# Mutating a minibinder against a Streptomyces DUF222 protein

The target is a DUF222 domain-containing protein from Streptomyces.

Target sequence: MAWIQAQQVGLLADIEADALDARPDGMGWADYDWDFACEDVACALKLSGNTAAERLAVATALEGRFPTTVGLLERGEICYLQAKAVTEVTGTLDPEAAGRVEAMVLPKMPGQSVGQTRRALNRRC

Starting binder sequence: SIEDIIRRIREGFRVVDKSGLSEQSKELLKALVILNLLEEDGVEDYKDEVEELIKEARRSRRKRR

The two are predicted to dock like this:
Amino acid sequence: MAWIQAQQVGLLADIEADALDARPDGMGWADYDWDFACEDVACALKLSGNTAAERLAVATALEGRFPTTVGLLERGEICYLQAKAVTEVTGTLDPEAAGRVEAMVLPKMPGQSVGQTRRALNRRC
Amino acid sequence: SIEDIIRRIREGFRVVDKSGLSEQSKELLKALVILNLLEEDGVEDYKDEVEELIKEARRSRRKRR
Repeated sequence: MAWIQAQQVGLLADIEADALDARPDGMGWADYDWDFACEDVACALKLSGNTAAERLAVATALEGRFPTTVGLLERGEICYLQAKAVTEVTGTLDPEAAGRVEAMVLPKMPGQSVGQTRRALNRRC
Repeated sequence: SIEDIIRRIREGFRVVDKSGLSEQSKELLKALVILNLLEEDGVEDYKDEVEELIKEARRSRRKRR
């Protein structure tokens, strides 16, 4: 259910943000603290480490860079795999470029398959 | 059964409580445990209650200024 998936995205992103804020001053942050949050999430939800890592990364990107895409997912207008594609295809772009690509493709996404969405995103990157 | 759902929630919460996460993140992850169980069962009757739980968990702020 797309509404549930949108809630999971928000909660996962909040957990990631909190883990980063809890990082001690002067320590390397991303690899160590992120790994602990990932393992705890995987354990609690009975997911593989790879699945937990993927969901955390996608959630963080969606909430940080693409909140409008999250809105569509929450309303059931797109599926999770379409939202995930936005984060994956734009992964090499800076925030402004990624936002422009999102704005061009988002209005078309409700009528597209996942493959059509990926191709539309790729054409604009 | 309801007994199975309650048992599974308690098991998940125990795993979360043993984690090294902050108290705020434990609350967020407990909400995720509940969401996963509801998604698995497809029970929509609890949507309003779950939505309020999520809002409370996300409203929690660390005490810093």

All structures and effects on binding described here are computed predictions, not laboratory measurements.

## Trial 1

What do Leu32Trp and Val33Ile, in the binder's second helix, do to the starting design?

Prediction: The pair is deleterious and is dropped. Trp32 keeps leucine's contacts with target Gln8, Leu11 and Leu12 and adds Leu45, while Ile33 stays marginal. Binder Glu39 loses its hydrogen bond to target Gln8, suggesting that the added bulk disturbs neighboring interactions.

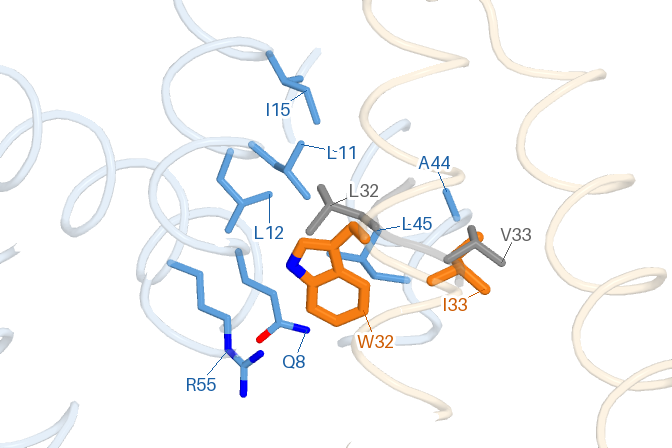
Leu32Trp and Val33Ile near target Gln8, Leu11, Leu12 and Leu45, with old side chains gray, new ones orange and target residues blue. Throughout, dashed lines are the polar contacts of just the one model drawn; the text follows the consensus of the predictions, so the two can differ.

## Trial 2

What happens when Asn36Gln lengthens a helix 2 amide by one carbon?

Prediction: The mutant is expected to bind better and becomes the working design. Asn36 hydrogen-bonds to target Gln8; Gln36 instead rests against target Leu45 and bonds to its backbone. The extra reach probably lets one side chain supply both polar and nonpolar contact.

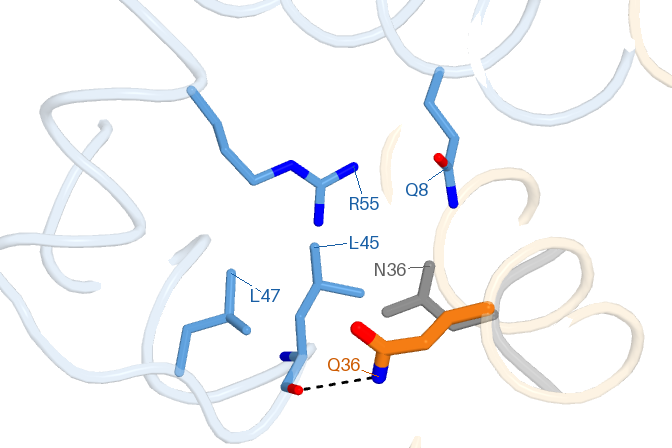
Asn36Gln with target Gln8, Leu45 and Leu47.

## Trial 3

How does the working design respond to Leu28Lys in helix 2 and Lys47Tyr in helix 3?

Prediction: The effect is neutral, so neither is kept. Lys28 still lies along target Leu11, Asp14 and Ile15 and adds a salt bridge to Asp14, but Tyr47 gives up contact with target Trp3. Gain and loss may cancel, or both may be small.

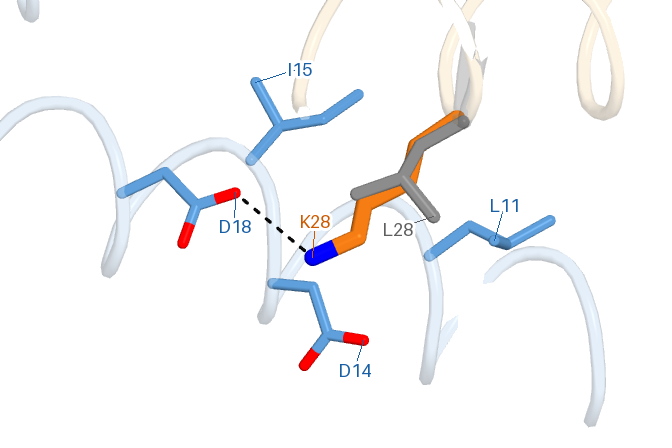
Leu28Lys beside target Leu11, Asp14 and Ile15.

## Trial 4

What follows from Ser19Met in the first loop, Gln36Ile in helix 2 and Ile54Val in helix 3?

Prediction: Modelled binding is worse, and the set is discarded. Residue 19 moves from target Asp40 to Cys43 and Ala44, while Val54 retains target Gln7 and Leu11. Ile36 touches target Gln8 and Leu45, but its hydrocarbon side chain cannot bond to the Leu45 backbone. That may contribute, as may the loss of contacts from binder Val15 and Leu29 to target Ala44.

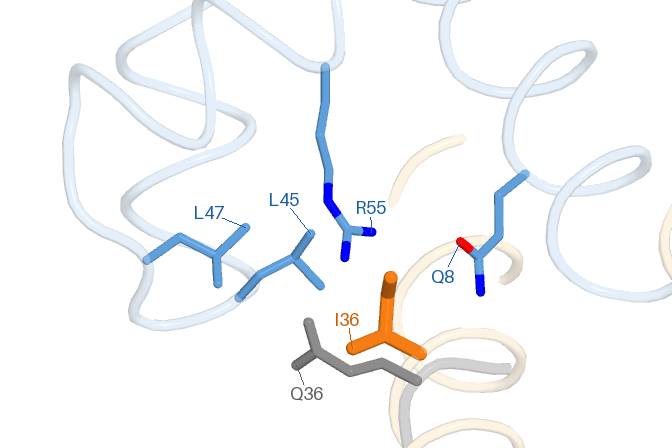
Gln36Ile with target Gln8, Leu45 and Leu47.

## Trial 5

Leu29Ala in helix 2 and Glu51Asp in helix 3 both shorten side chains. What results?

Prediction: The pair is neutral and is not adopted. Leu29 meets target Ile15, Val41 and Ala44, whereas alanine only grazes Ile15. Asp51, like glutamate, touches target Trp3 near the similarly charged Glu74. A new backbone hydrogen bond from binder Gly20 to target Asp40 may offset the lost packing.

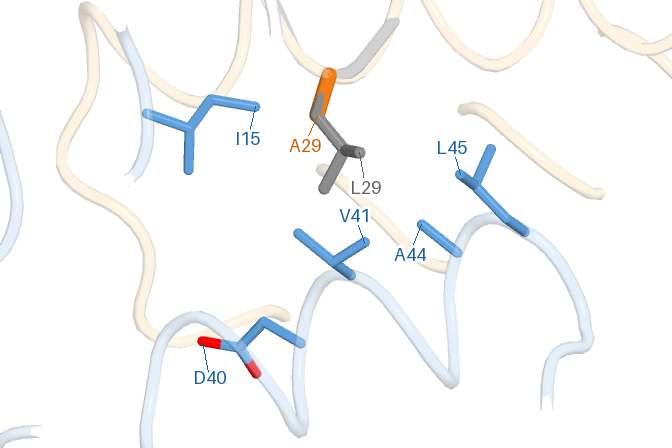
Leu29Ala facing target Ile15, Val41 and Ala44.

## Trial 6

What is the effect of Leu35Thr in helix 2 with Arg58Asn in helix 3?

Prediction: Computed binding is about the same, and the working design stands. Thr35 loses target Gln7 but hydrogen-bonds to Gln8. Asn58 gives up arginine's contacts with target Gly10 and Leu11 and its salt bridge to Asp14. That bridge seems dispensable here, unless threonine's bond compensates.

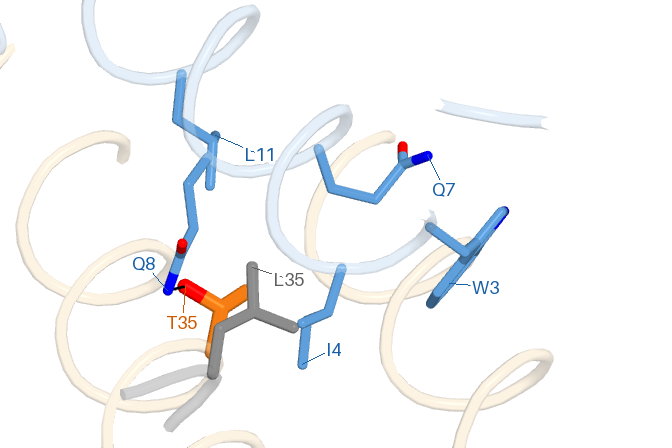
Leu35Thr near target Ile4, Gln7 and Gln8.

## Trial 7

How does the binder fare with Leu21Tyr in the first loop and Glu51Tyr in helix 3?

Prediction: The pair is strongly deleterious and is rejected. Beforehand, Leu21 sits against target Ala37 and Asp40, and Glu51 against target Trp3. The mutant cannot be placed reliably on the target, so contacts offer no explanation, though either ring might be too large for its site.

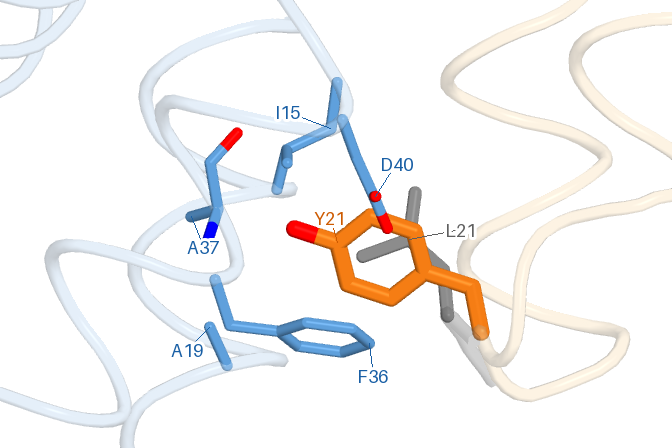
Leu21Tyr with target Phe36, Ala37 and Asp40.

## Trial 8

What comes of Val16Ala in helix 1 and Lys47Arg in helix 3?

Prediction: Together they are beneficial, and both enter the working design. Ala16 loses a faint contact with target Ala44, and Arg47 lies against target Trp3 as lysine does. These contacts explain little. Arginine's flat, charged end may suit the aromatic ring, or the binder may settle differently: its Gly20 backbone now bonds to target Asp40, and its Ser25 meets target Ile15.

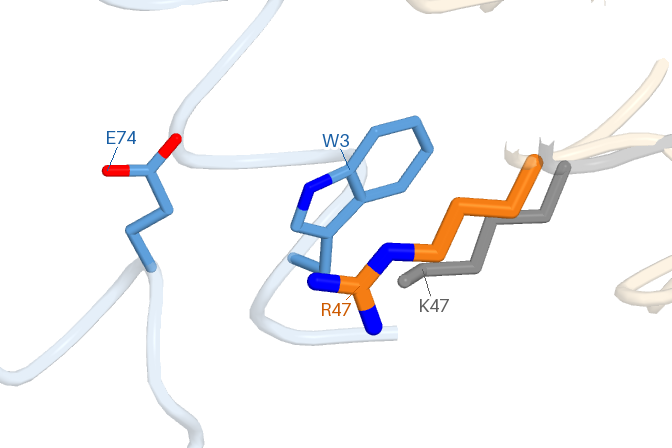
Lys47Arg beside target Trp3 and Glu74.

## Trial 9

What if Leu35Trp and Glu39Phe put aromatic rings on helix 2?

Prediction: This design is expected to bind far worse and is set aside. Leu35 contacts target Ile4, Gln7 and Gln8, and binder Glu39 hydrogen-bonds to target Gln5 and Gln8. The mutant has no dependable bound structure, leaving the cause uncertain, but phenylalanine's side chain cannot form those bonds and tryptophan may crowd the target helix.

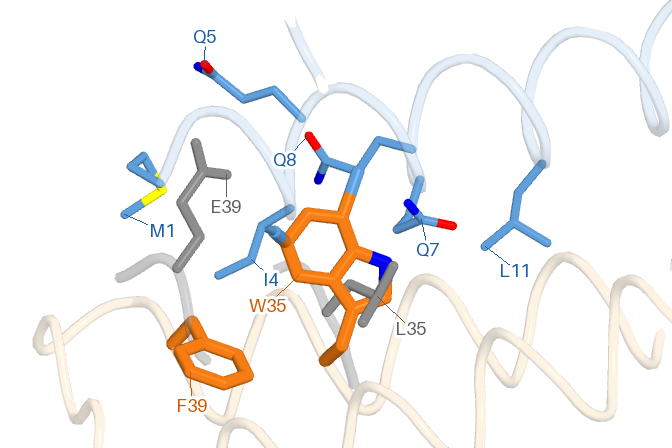
Leu35Trp and Glu39Phe with target Ile4, Gln5, Gln7 and Gln8.

## Trial 10

How do Ser25Lys in helix 2 and Val50Ile in helix 3 affect the design?

Prediction: They are strongly deleterious, and neither is retained. Ser25 hydrogen-bonds to target Asp18; lysine touches that residue but forms neither this bond nor a salt bridge. Ile50 keeps valine's contact with target Trp3. Position 25 is thus the likelier cause, perhaps because only a short side chain fits there.

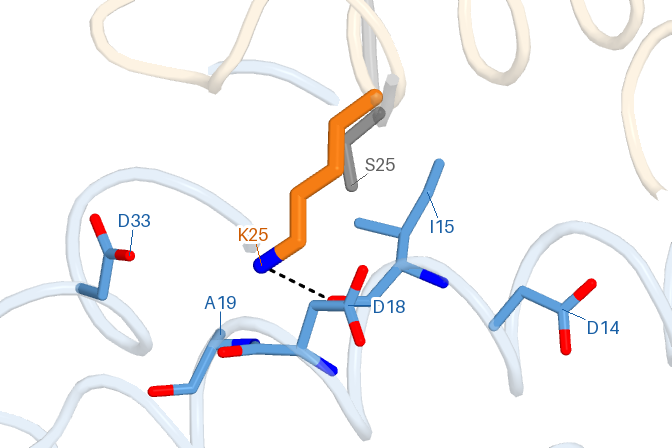
Ser25Lys near target Ile15 and Asp18.

## Trial 11

Ala31Val enlarges a helix 2 residue, and Ile54Val trims one in helix 3. What is the net effect?

Prediction: Modelled binding improves, and both are carried forward. Val31 makes full contact with target Leu11, which alanine only brushes, while Val54 preserves contact with target Gln7 and Leu11. Binder Arg47 also gains a hydrogen bond to the target's Glu74 backbone. The two valines plausibly share the space around Leu11 better, though neither is tested alone.

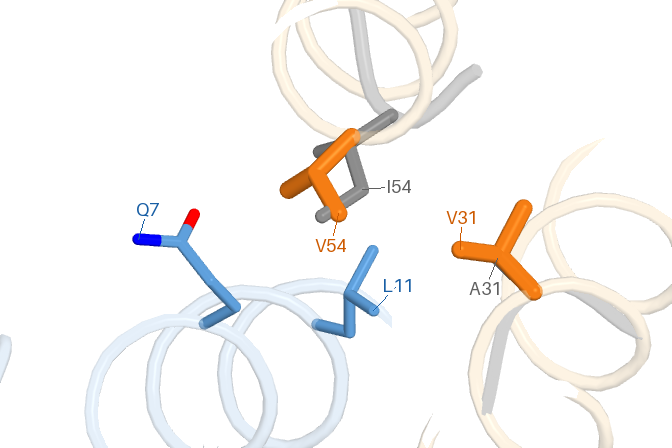
Ile54Val and Ala31Val with target Gln7 and Leu11.

## Trial 12

What do Gln24Asp, Leu28Met and Gln36Arg, all in helix 2, do together?

Prediction: They are neutral, leaving the working design unchanged. Asp24 drops a weak contact with target Asp18, and Met28 covers target Leu11, Asp14 and Ile15 as leucine does. Arg36 still touches target Leu45, but loses the backbone bond and approaches the target's positive Arg55. A new salt bridge from binder Arg61 to target Asp21 may compensate.

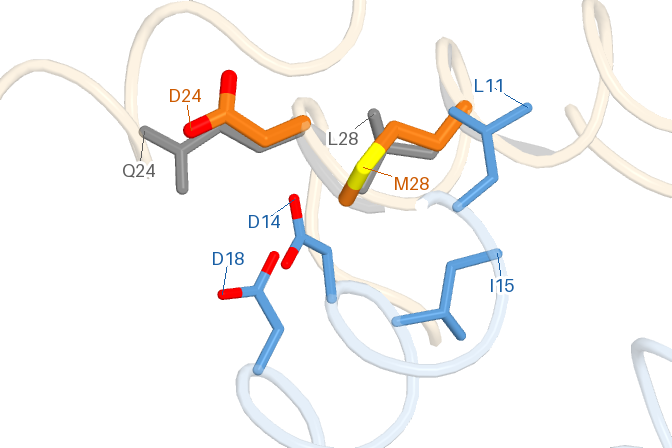
Leu28Met and Gln24Asp beside target Leu11, Asp14, Ile15 and Asp18.

## Trial 13

What happens with the adjacent helix 2 mutations Val31Leu and Leu32Asp?

Prediction: Computed binding is far worse, and both are dropped. The binder shifts, carrying residue 31 from target Leu11 to Ile4, Gln7 and Gln8. Asp32 hydrogen-bonds to target Gln8 and keeps Leu45, but loses Leu11 and Leu12. Burying a charge among leucines is costly and could drive this rearrangement.

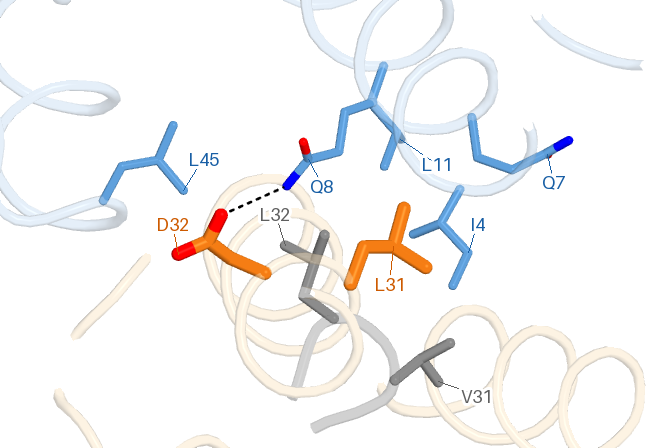
Leu32Asp and Val31Leu, with the old binder overlaid on the new pose, near target Ile4, Gln7, Gln8, Leu11 and Leu45.

## Trial 14

How does Leu32Thr in helix 2 fare alongside Arg58Lys in helix 3?

Prediction: The combination is deleterious and is not kept. Thr32 reaches target Leu12 and Leu45 but no longer Gln8 or Leu11. Lys58 still touches target Leu11 but, despite its charge, loses the salt bridges to Asp14 and Glu63. Since trial 6 tolerates replacing Arg58, underfilling the site at position 32 seems the likelier cause.

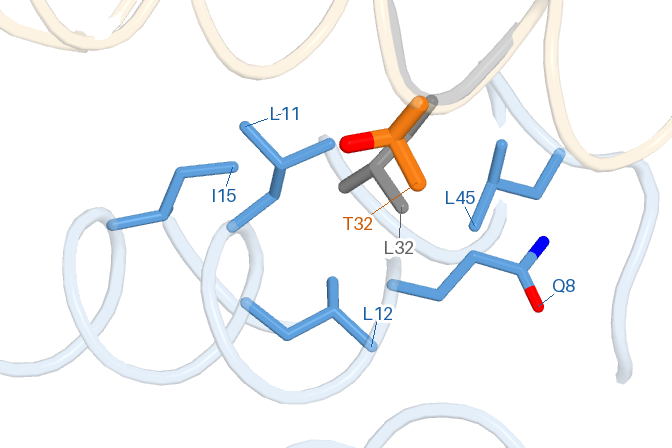
Leu32Thr among target Gln8, Leu11, Leu12 and Leu45.

## Trial 15

What results from Asp4Tyr in helix 1 with Glu56Lys and Arg61Leu in helix 3?

Prediction: The set is beneficial and joins the working design. Positions 4 and 56 make no lasting target contact before or after. Leu61 stays against target Asp14 and Asp18 without arginine's salt bridges, while binder Arg8 gains target Lys46 and binder Val33 gains target Leu45. The contacts give no clear explanation; a more positive net charge might suit this acidic target.

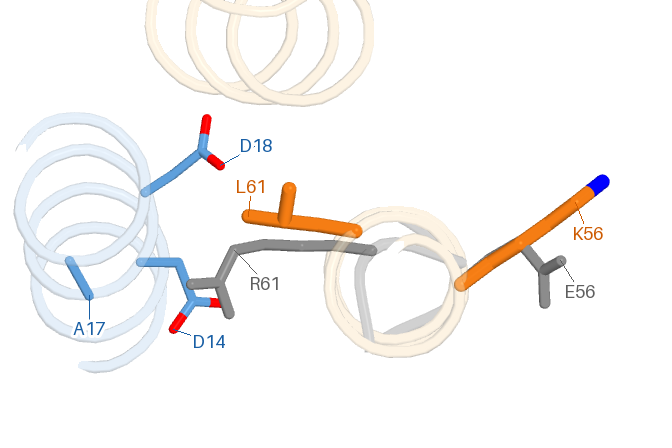
Arg61Leu and Glu56Lys, shown with target Asp14, Ala17 and Asp18.

## Trial 16

What do Gly20Arg in the first loop and Glu51Gly in helix 3 change?

Prediction: Expected binding is about the same, so neither is adopted. Gly20 only skims target Phe36 and Asp40, whereas arginine leans on Phe36 and forms salt bridges with the target's Glu39 and Asp40. Gly51 nearly loses target Trp3 and may loosen the helix, possibly cancelling any gain.

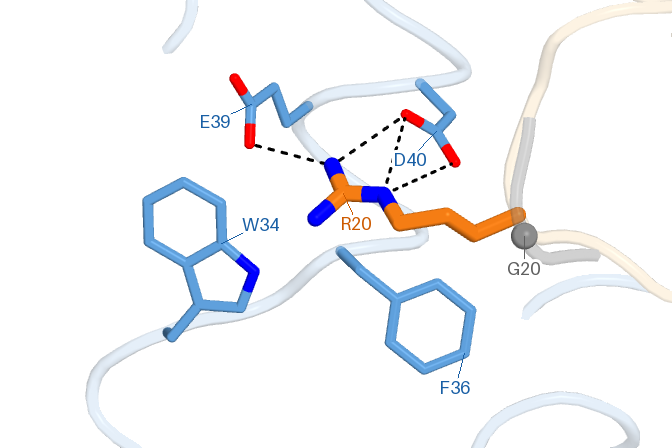
Gly20Arg near target Phe36, Glu39 and Asp40.

## Trial 17

How does the design respond to Gly12Asp in helix 1 with Val54Ser and Arg58Val in helix 3?

Prediction: The mutations are strongly deleterious and are discarded. Asp12 loses a glancing contact with target Ala44. Ser54 loses target Gln7 and hardly reaches Leu11, and Val58 gives up target Gly10, Leu11 and the bridges to Asp14 and Glu63. Weakening both positions at once probably loosens helix 3's hold, although binder Glu11 also loses its salt bridge to target Lys46.

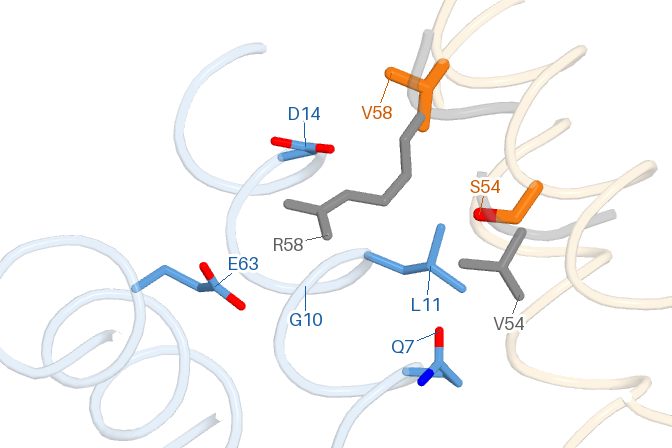
Arg58Val and Val54Ser with target Gln7, Leu11, Asp14 and Glu63.

## What this target wants from a binder

The best design comes from trial 15 and is predicted to bind far better than the start, with a confidently modelled interface. It carries Asp4Tyr, Val16Ala, Ala31Val, Asn36Gln, Lys47Arg, Ile54Val, Glu56Lys and Arg61Leu.

Final binder sequence: SIEYIIRRIREGFRVADKSGLSEQSKELLKVLVILQLLEEDGVEDYRDEVEELVKKARRSLRKRR

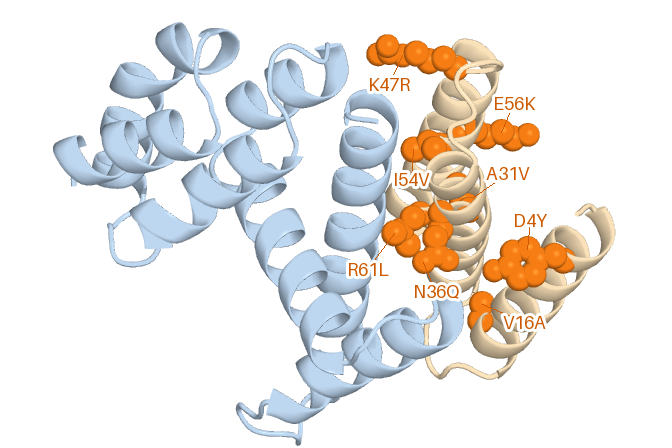
The whole final complex, with the target pale blue, the binder pale orange and side chains that differ from the start as orange spheres.

The predictions favor medium-sized aliphatic side chains around target Leu11, supplied by binder Leu28, Val31, Leu32 and Val54. Leu32 also reaches target Leu12 and Leu45, and every design replacing it fares worse, though each has a second mutation. Position 28 appears to accept other long side chains.

Around this core, they favor polar residues of suitable length: binder Ser25 for target Asp18, Glu39 for target Gln5 and Gln8, and Gln36 for the target's Leu45 backbone, the only gain traced to a single mutation. Binder Arg47 lies against target Trp3, and Arg58 pairs with target Asp14 and Glu63, but designs that add salt bridges at positions 20 or 28 show no net gain.

The predictions disfavor combinations that put large aromatics at binder positions 21 and 51 or 35 and 39, lysine at 25, or a charged, small polar or oversized residue at 32, as well as those that shrink 54 and 58 together.